Engineer: The target is a HEPN domain-containing protein from Spirosomataceae, possibly a single domain of it.

Target sequence: MLIAVEGWNSAANRLYYASFYMVVALMAQEGIKISSHSGAKQMLGQHYVNTGRLDSWVSKVYGRLFNARQDGDYGDFEQFEAQEILPLLEQTEQFIAAVRQLLPE

Starting binder: SKLSSEGLSKAEIRRFKRGMKGIRREVMKPVNRVIPDFRKLNDKEKKRVQKELRKKLKPELKEFDKEDKELIKELEELLQ

Co-folded model of the target and the binder:
Amino acid sequence: MLIAVEGWNSAANRLYYASFYMVVALMAQEGIKISSHSGAKQMLGQHYVNTGRLDSWVSKVYGRLFNARQDGDYGDFEQFEAQEILPLLEQTEQFIAAVRQLLPE
Amino acid sequence: SKLSSEGLSKAEIRRFKRGMKGIRREVMKPVNRVIPDFRKLNDKEKKRVQKELRKKLKPELKEFDKEDKELIKELEELLQ
């Protein structure tokens, strides 16, 4: 599927995968293997958010990105509007910065 | 010419492209930062752990990198 036709939904998907790989890195330092996207969300909540190591807004951003992920046919879904995609990018940057503070330099 | 994403200026598209490049850089940083106590491993253990992580992550990171490059290329086309 060409990104030009479906770019902003595809961009949201790229933002999700960026956040997902950051969660994989975070869990790897705990020795936790991630084997599914749902598992990553569960482990982030269980080991970092519910324990207070990360603030609850981090879980909210990850949940938003998780729900924006496209698993199959793009179809005739509502596209991300311009006013949604740039704030989503900014939230993803904040998410990555928060996770980065918990990773080794 | 008119932006295909409706409602985003060229400045906003440029901001989004910069953000994606920065995010990609963070994701693609060295895997050794994600291994607890990596510095305490002997050389043989370090090689084994790095090989296993590269093998596990290589297919997923390769696809991520390919799709991110395509997205960045399309953002550049919107700016030209």

Analyst: The structures here are computed, so every effect on binding is a prediction rather than a measurement.

Engineer: The first trial combines E6I and E60G. In the binder, loop residue E6 grazes the target's A82, and E60 in helix 2 rests against the target's Y21. What happens?

Analyst: The variant is a far poorer predicted binder than the starting design, which stays the reference. It has no reliable pose from which to read contacts. Glycine removes the side chain that meets Y21 and tends to loosen a helix, but E6I could also be responsible.

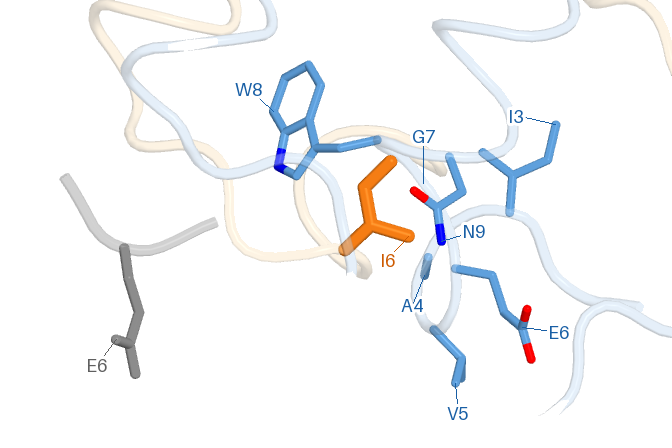
E6I near target residues E6, G7 and W8, with the old side chain gray, the new one orange and the target's residues blue. These views use one predicted model apiece and draw its polar contacts as dashes; the text goes by what most predictions agree on, which may be fewer bonds.

Engineer: What about I23Q? This helix 1 isoleucine sits against the target's L89, T92, E93 and I96.

Analyst: That gives a far poorer predicted binder, with no convincing placement on the target. The likely reason is that a polar amide pays to shed its water and packs poorly between L89 and I96, where isoleucine fits naturally.

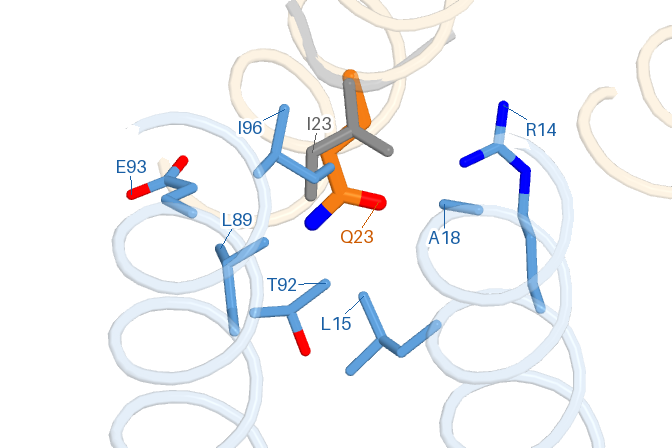
I23Q among target residues L89, T92, E93 and I96.

Engineer: In helix 1, R33 lies against the target's E105 and hydrogen-bonds to its backbone. How does R33K fare?

Analyst: It is neither a better nor a poorer predicted binder. The lysine finds no lasting partner, and the binder's P36 leaves the target's A28. E105 ends the target chain and may be mobile, so that hydrogen bond is probably worth little.

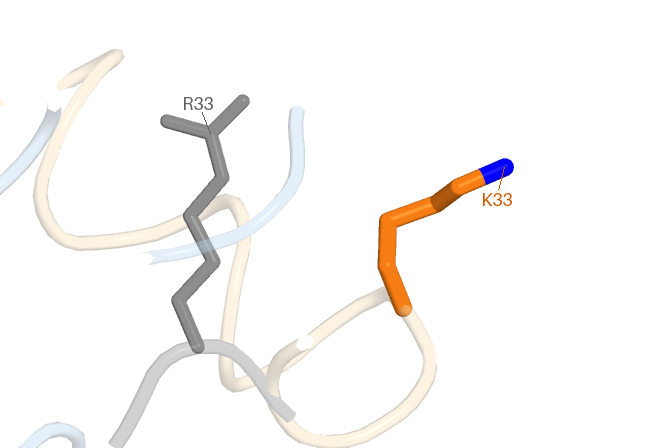
The R33K substitution on the binder.

Engineer: Take M20F with E26D, both in helix 1. M20 touches the target's L15 and L89, while E26 meets its I96 and forms a salt bridge with its R100.

Analyst: The pair makes a comparable predicted binder. F20 lies against R14 and L15, and the shorter D26 only brushes M22, I96 and R100. The binder's I23 loses I96, but its V27 picks that residue up, its P30 reaches M22 and its V31 reaches Y21. The repacking may offset the missing salt bridge.

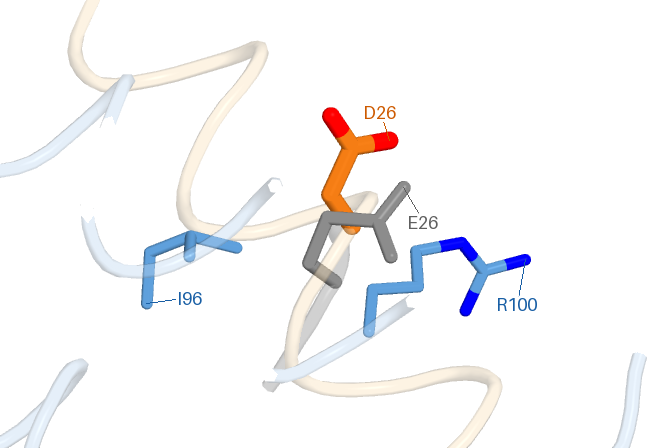
E26D beside target residues I96 and R100.

Engineer: The next trial is P36D with D65S. P36, in helix 1, contacts the target's A28 and Q29, and D65, in helix 2, has no consistent target partner.

Analyst: This is a much poorer predicted binder, and its pose is uncertain. The contacts don't explain it, since R33K already lets P36 leave A28 at no evident cost. Either substitution might disturb the binder's own fold.

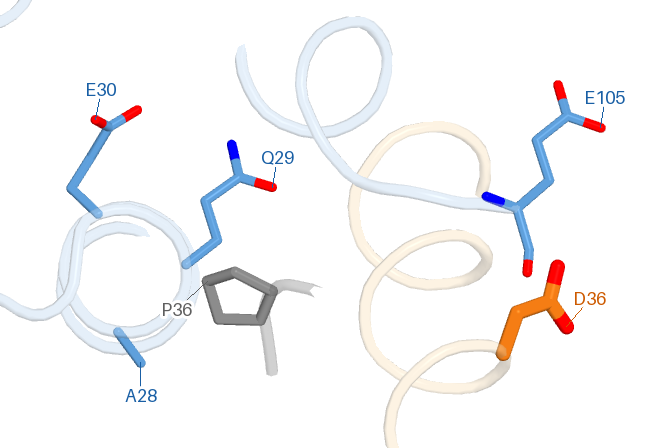
P36D near target residues A28, Q29 and E30.

Engineer: And L57I, E67D and E74D together in helix 2? L57 skims the target's V24, E67 packs and forms a salt bridge with its R14, and E74 skims its L2 and I3.

Analyst: They yield a far poorer predicted binder without a dependable pose. Each new residue favors a helix less than the old one, so together they may destabilize helix 2. The shorter reach toward R14 could contribute, but no single substitution can be blamed.

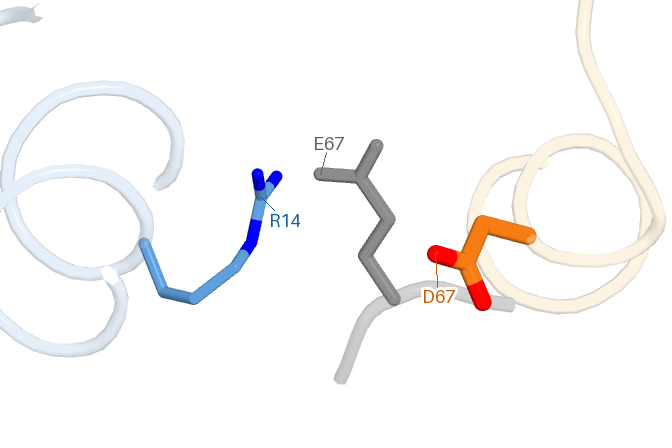
E67D next to the target's R14.

Engineer: What does E60D do alone, given that E60 leans on the target's Y21?

Analyst: It leaves an equally good predicted binder, or nearly so. D60 still meets Y21, although the binder's P36 slips off the target's A28. A shorter side chain seems sufficient here, so long as it reaches the ring.

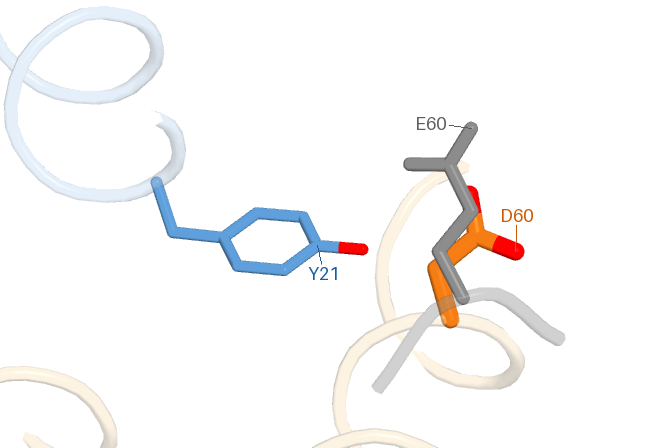
E60D beside the target's Y21.

Engineer: Then comes E45K, at a helix 2 position with no regular target contact.

Analyst: This one is a better predicted binder and becomes the reference. K45 has no regular contact either, and the binder's P36 loses the target's A28, so contacts don't account for the gain. Reversing the charge might suit this acidic target at a distance, but that is conjecture.

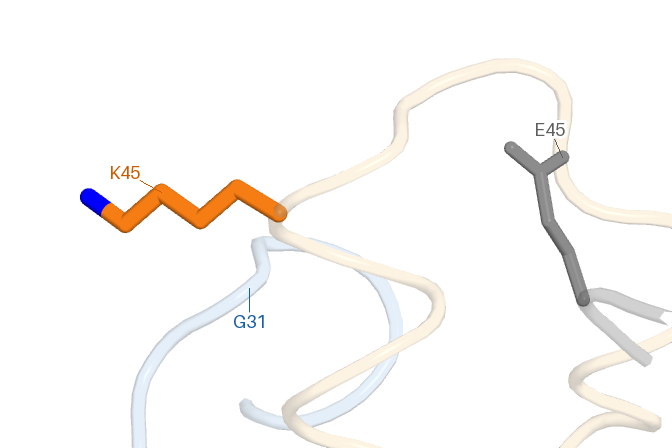
E45K with the target's G31.

Engineer: With K45 in place, consider S1Q and R48K. S1, at the binder's tip, just reaches the target's E6, and R48 in helix 2 has no stable partner on the target.

Analyst: As a predicted binder, the variant is level with the reference. Q1 settles against the target's V5 with a backbone-to-backbone hydrogen bond, K48 stays free, and the binder's E52 forms a salt bridge with the target's K33. Such peripheral contacts probably compete with water and add little.

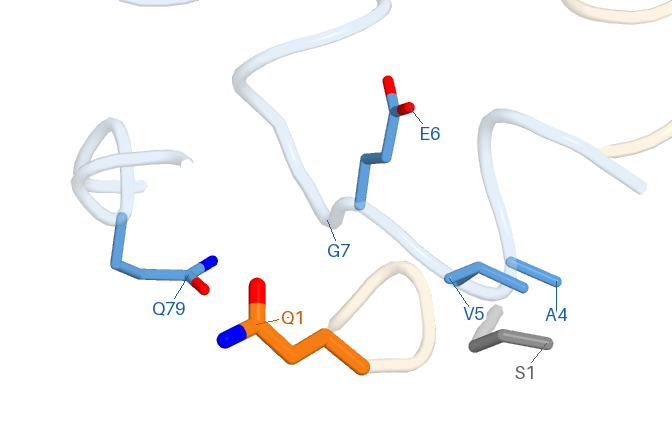
S1Q near target residues V5, E6 and G7.

Engineer: Suppose M20F and E26D return, joined by P30H in the same helix. M20 touches the target's L15 and L89, E26 its I96 and R100, and P30 nothing consistently.

Analyst: The result is a similar predicted binder. F20 shifts to R14 and L15, D26 keeps the R100 salt bridge, and H30 fits against M22, R100 and L103. The binder's V31 gains Y21 and its R33 hydrogen-bonds to the P104 backbone, while its I23 loses I96. Gains and losses may cancel.

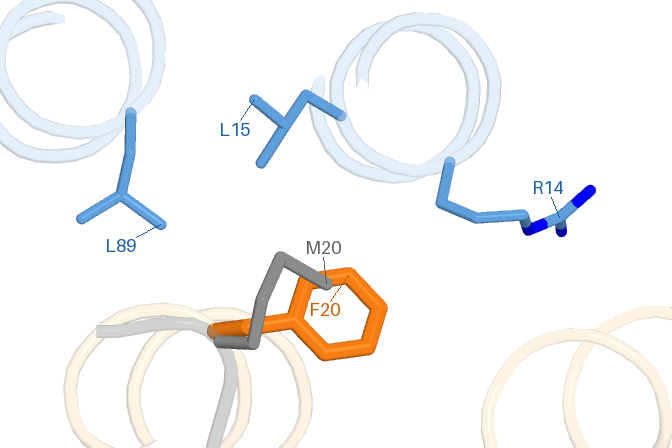
M20F among target residues R14, L15 and L89.

Engineer: How about V27N? In the reference, this helix 1 valine nestles against the target's A18 and M22.

Analyst: It makes a poorer predicted binder. N27 stays against A18 and hydrogen-bonds to its backbone, but no longer meets M22. The new bond apparently cannot repay the cost of putting an amide on a hydrophobic patch.

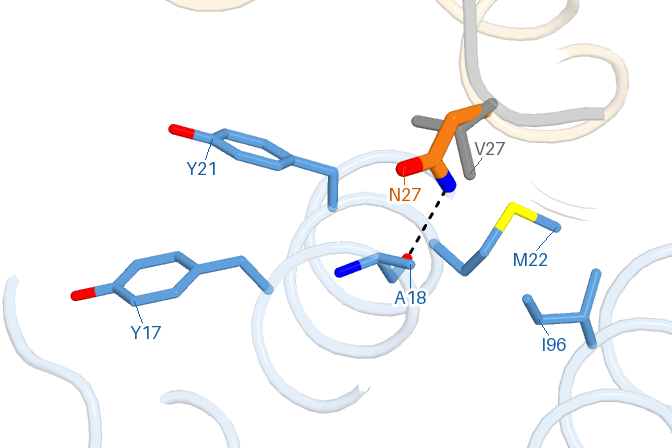
V27N facing target residues A18, Y21 and M22.

Engineer: Now E26D and P30H come with D68S in helix 2. E26 contacts the target's I96 and R100, P30 has no firm partner, and D68 forms a salt bridge with the target's R14.

Analyst: The three give a better predicted binder, and all pass into the reference. D26 retains I96 and the R100 salt bridge, H30 lies against M22, R100 and L103, and S68 hardly reaches R14. The binder's V31, E52 and L78 gain the target's Y21, K33 and I3, respectively, while its L3 leaves W8 and its M20 leaves L15 and L89.

Histidine may help by filling unused space and replacing a proline within a helix. Yet the same pair brings no gain alongside M20F, so keeping methionine or adding S68 may matter too.

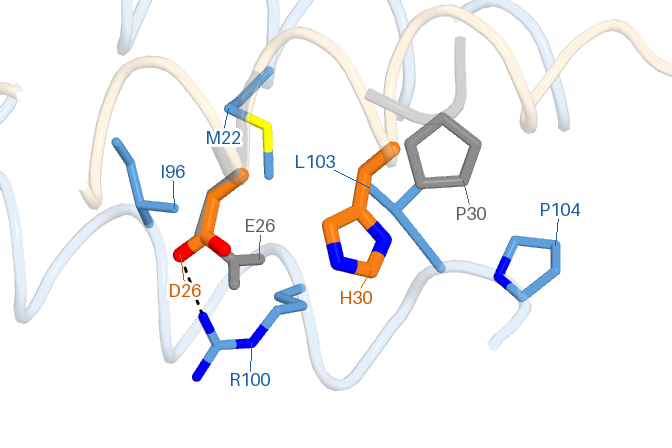
E26D and P30H with target residues M22, I96, R100, L103 and P104.

Engineer: On that reference, what follows from L57V and L75I in helix 2? L57 rests on the target's Y21 and V24, and L75 on its W8.

Analyst: The variant remains about as good a predicted binder. V57 keeps both partners, whereas I75 loses W8 and the binder's L78 loses I3. This suggests that a smaller hydrophobic residue suffices at 57 and that the far end of helix 2 contributes little.

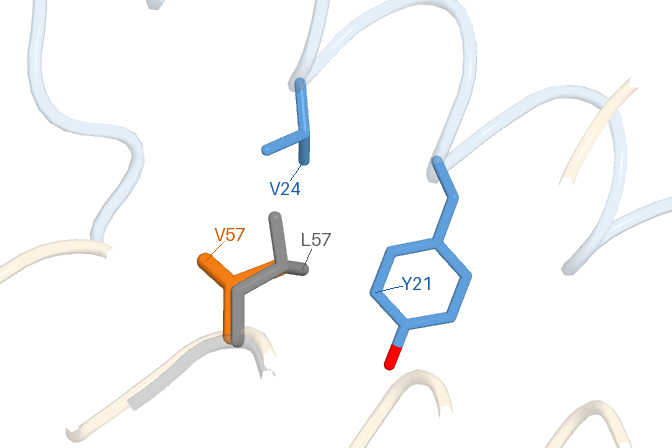
L57V against target residues Y21 and V24.

Engineer: Next is P36E in helix 1 with K40P in the loop after it. Neither old residue holds a target contact in the reference.

Analyst: A better predicted binder emerges, and both substitutions are carried forward. Neither new residue holds a contact either. Elsewhere, the binder's L3 gains the target's G7 and W8 and its H30 hydrogen-bonds to the P104 backbone, while its E52 loses K33 and its L78 loses I3.

The effect is probably indirect: glutamate suits a helix better than proline, and proline can stiffen a loop. It also cautions against blaming the earlier P36D and D65S result simply on an acid at 36.

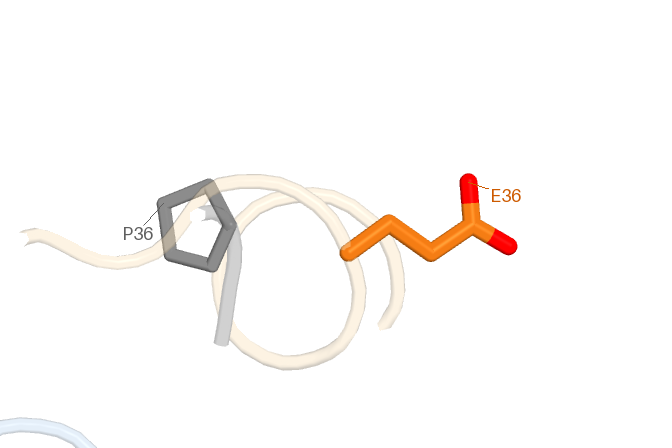
The P36E substitution on the binder.

Engineer: What of D26S, Q50M and L71I? D26 forms a salt bridge with the target's R100. In helix 2, Q50 hydrogen-bonds to the target backbone at A28 and Q29, and L71 covers the target's A11 and R14.

Analyst: Together they make a predicted binder on a par with the reference. S26 grazes I96 and R100, M50 rests on A28, and I71 keeps only A11. The binder's M20 regains L15 and L89 as its F16 loses L15, and its K46 takes over E30 from its L41. The polar links seem dispensable, perhaps because the packing readjusts.

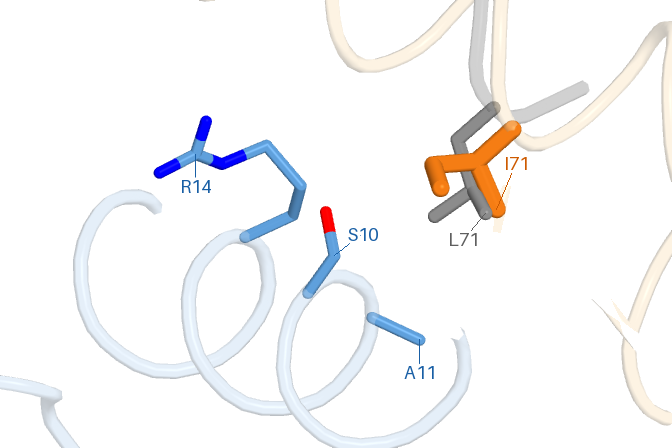
L71I near target residues S10, A11 and R14.

Engineer: Another trial joins S1D, R33Y and L41R. S1 brushes the target's E6 and G7, R33 lies on its P104, and loop residue L41 touches its E30.

Analyst: It is no better or poorer a predicted binder to speak of. D1 grazes M1, Y33 covers P104 and E105, and R41 has no steady partner. The binder's F38 gains P104, and its K46 packs and hydrogen-bonds with Q29, but its H30 and Q50 lose their bonds to P104 and A28. These edge contacts look interchangeable.

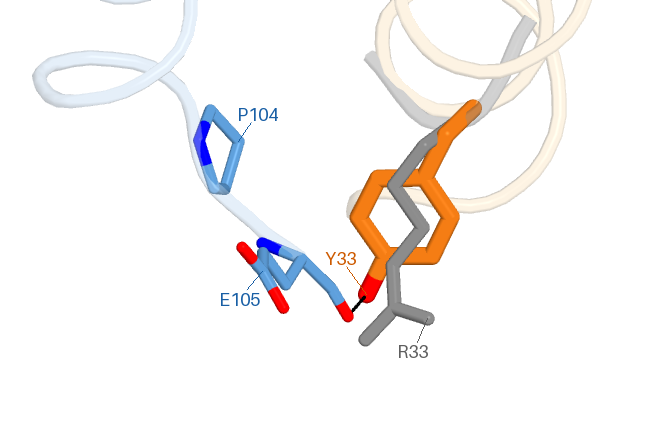
R33Y beside target residues P104 and E105.

Engineer: And M20F with K47R? M20 now only skims the target's R14, L15 and L89, and K47 in helix 2 has no persistent target contact.

Analyst: Again the variant is a comparable predicted binder. F20 lies against R14 and L15, R47 stays free, and the binder's E67 loses its salt bridge with R14. The ring may just trade one interaction with that arginine for another.

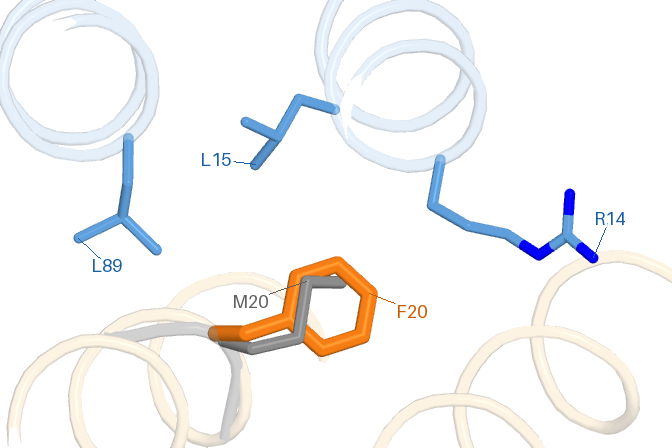
M20F with target residues R14, L15 and L89.

Engineer: Which design comes out best overall?

Analyst: The reference carrying E26D, P30H, P36E, K40P, E45K and D68S. It is a far better predicted binder than the start, with a confidently modeled interface.

Final binder: SKLSSEGLSKAEIRRFKRGMKGIRRDVMKHVNRVIEDFRPLNDKKKKRVQKELRKKLKPELKEFDKESKELIKELEELLQ

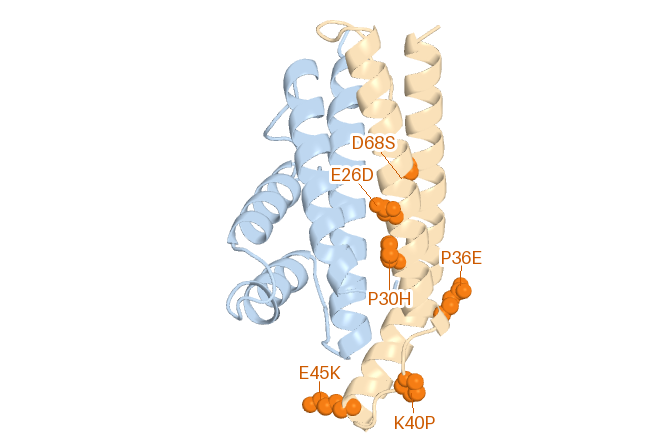
The final complex, with the target pale blue, the binder pale orange and side chains that differ from the start as orange spheres.

Engineer: So what does this target want from a binder?

Analyst: The predictions favor hydrophobic side chains along its helices. The clearest cases are the binder's I23, against the target's L89, T92 and I96, and its V27, against A18 and M22. Polar amides are best avoided at both. The binder's F16 spans the patch around W8, L15 and L89, and its V31, L57, L61 and F64 surround Y21, although of these only 57 is ever varied.

Around that core, the favored design has a histidine at 30 reaching the target's M22, R100 and P104, an acid at 26 facing R100, and glutamates at 60 and 67 facing Y21 and R14. Individual salt bridges and edge hydrogen bonds appear replaceable, and adding them guarantees nothing.

The predictions also seem to favor well-formed helices, with proline moved out of 30 and 36 and into the loop at 40, and they favor lysine at 45. Glycine at 60 and several helix-weakening substitutions at once deserve caution, though that evidence comes only from combined changes.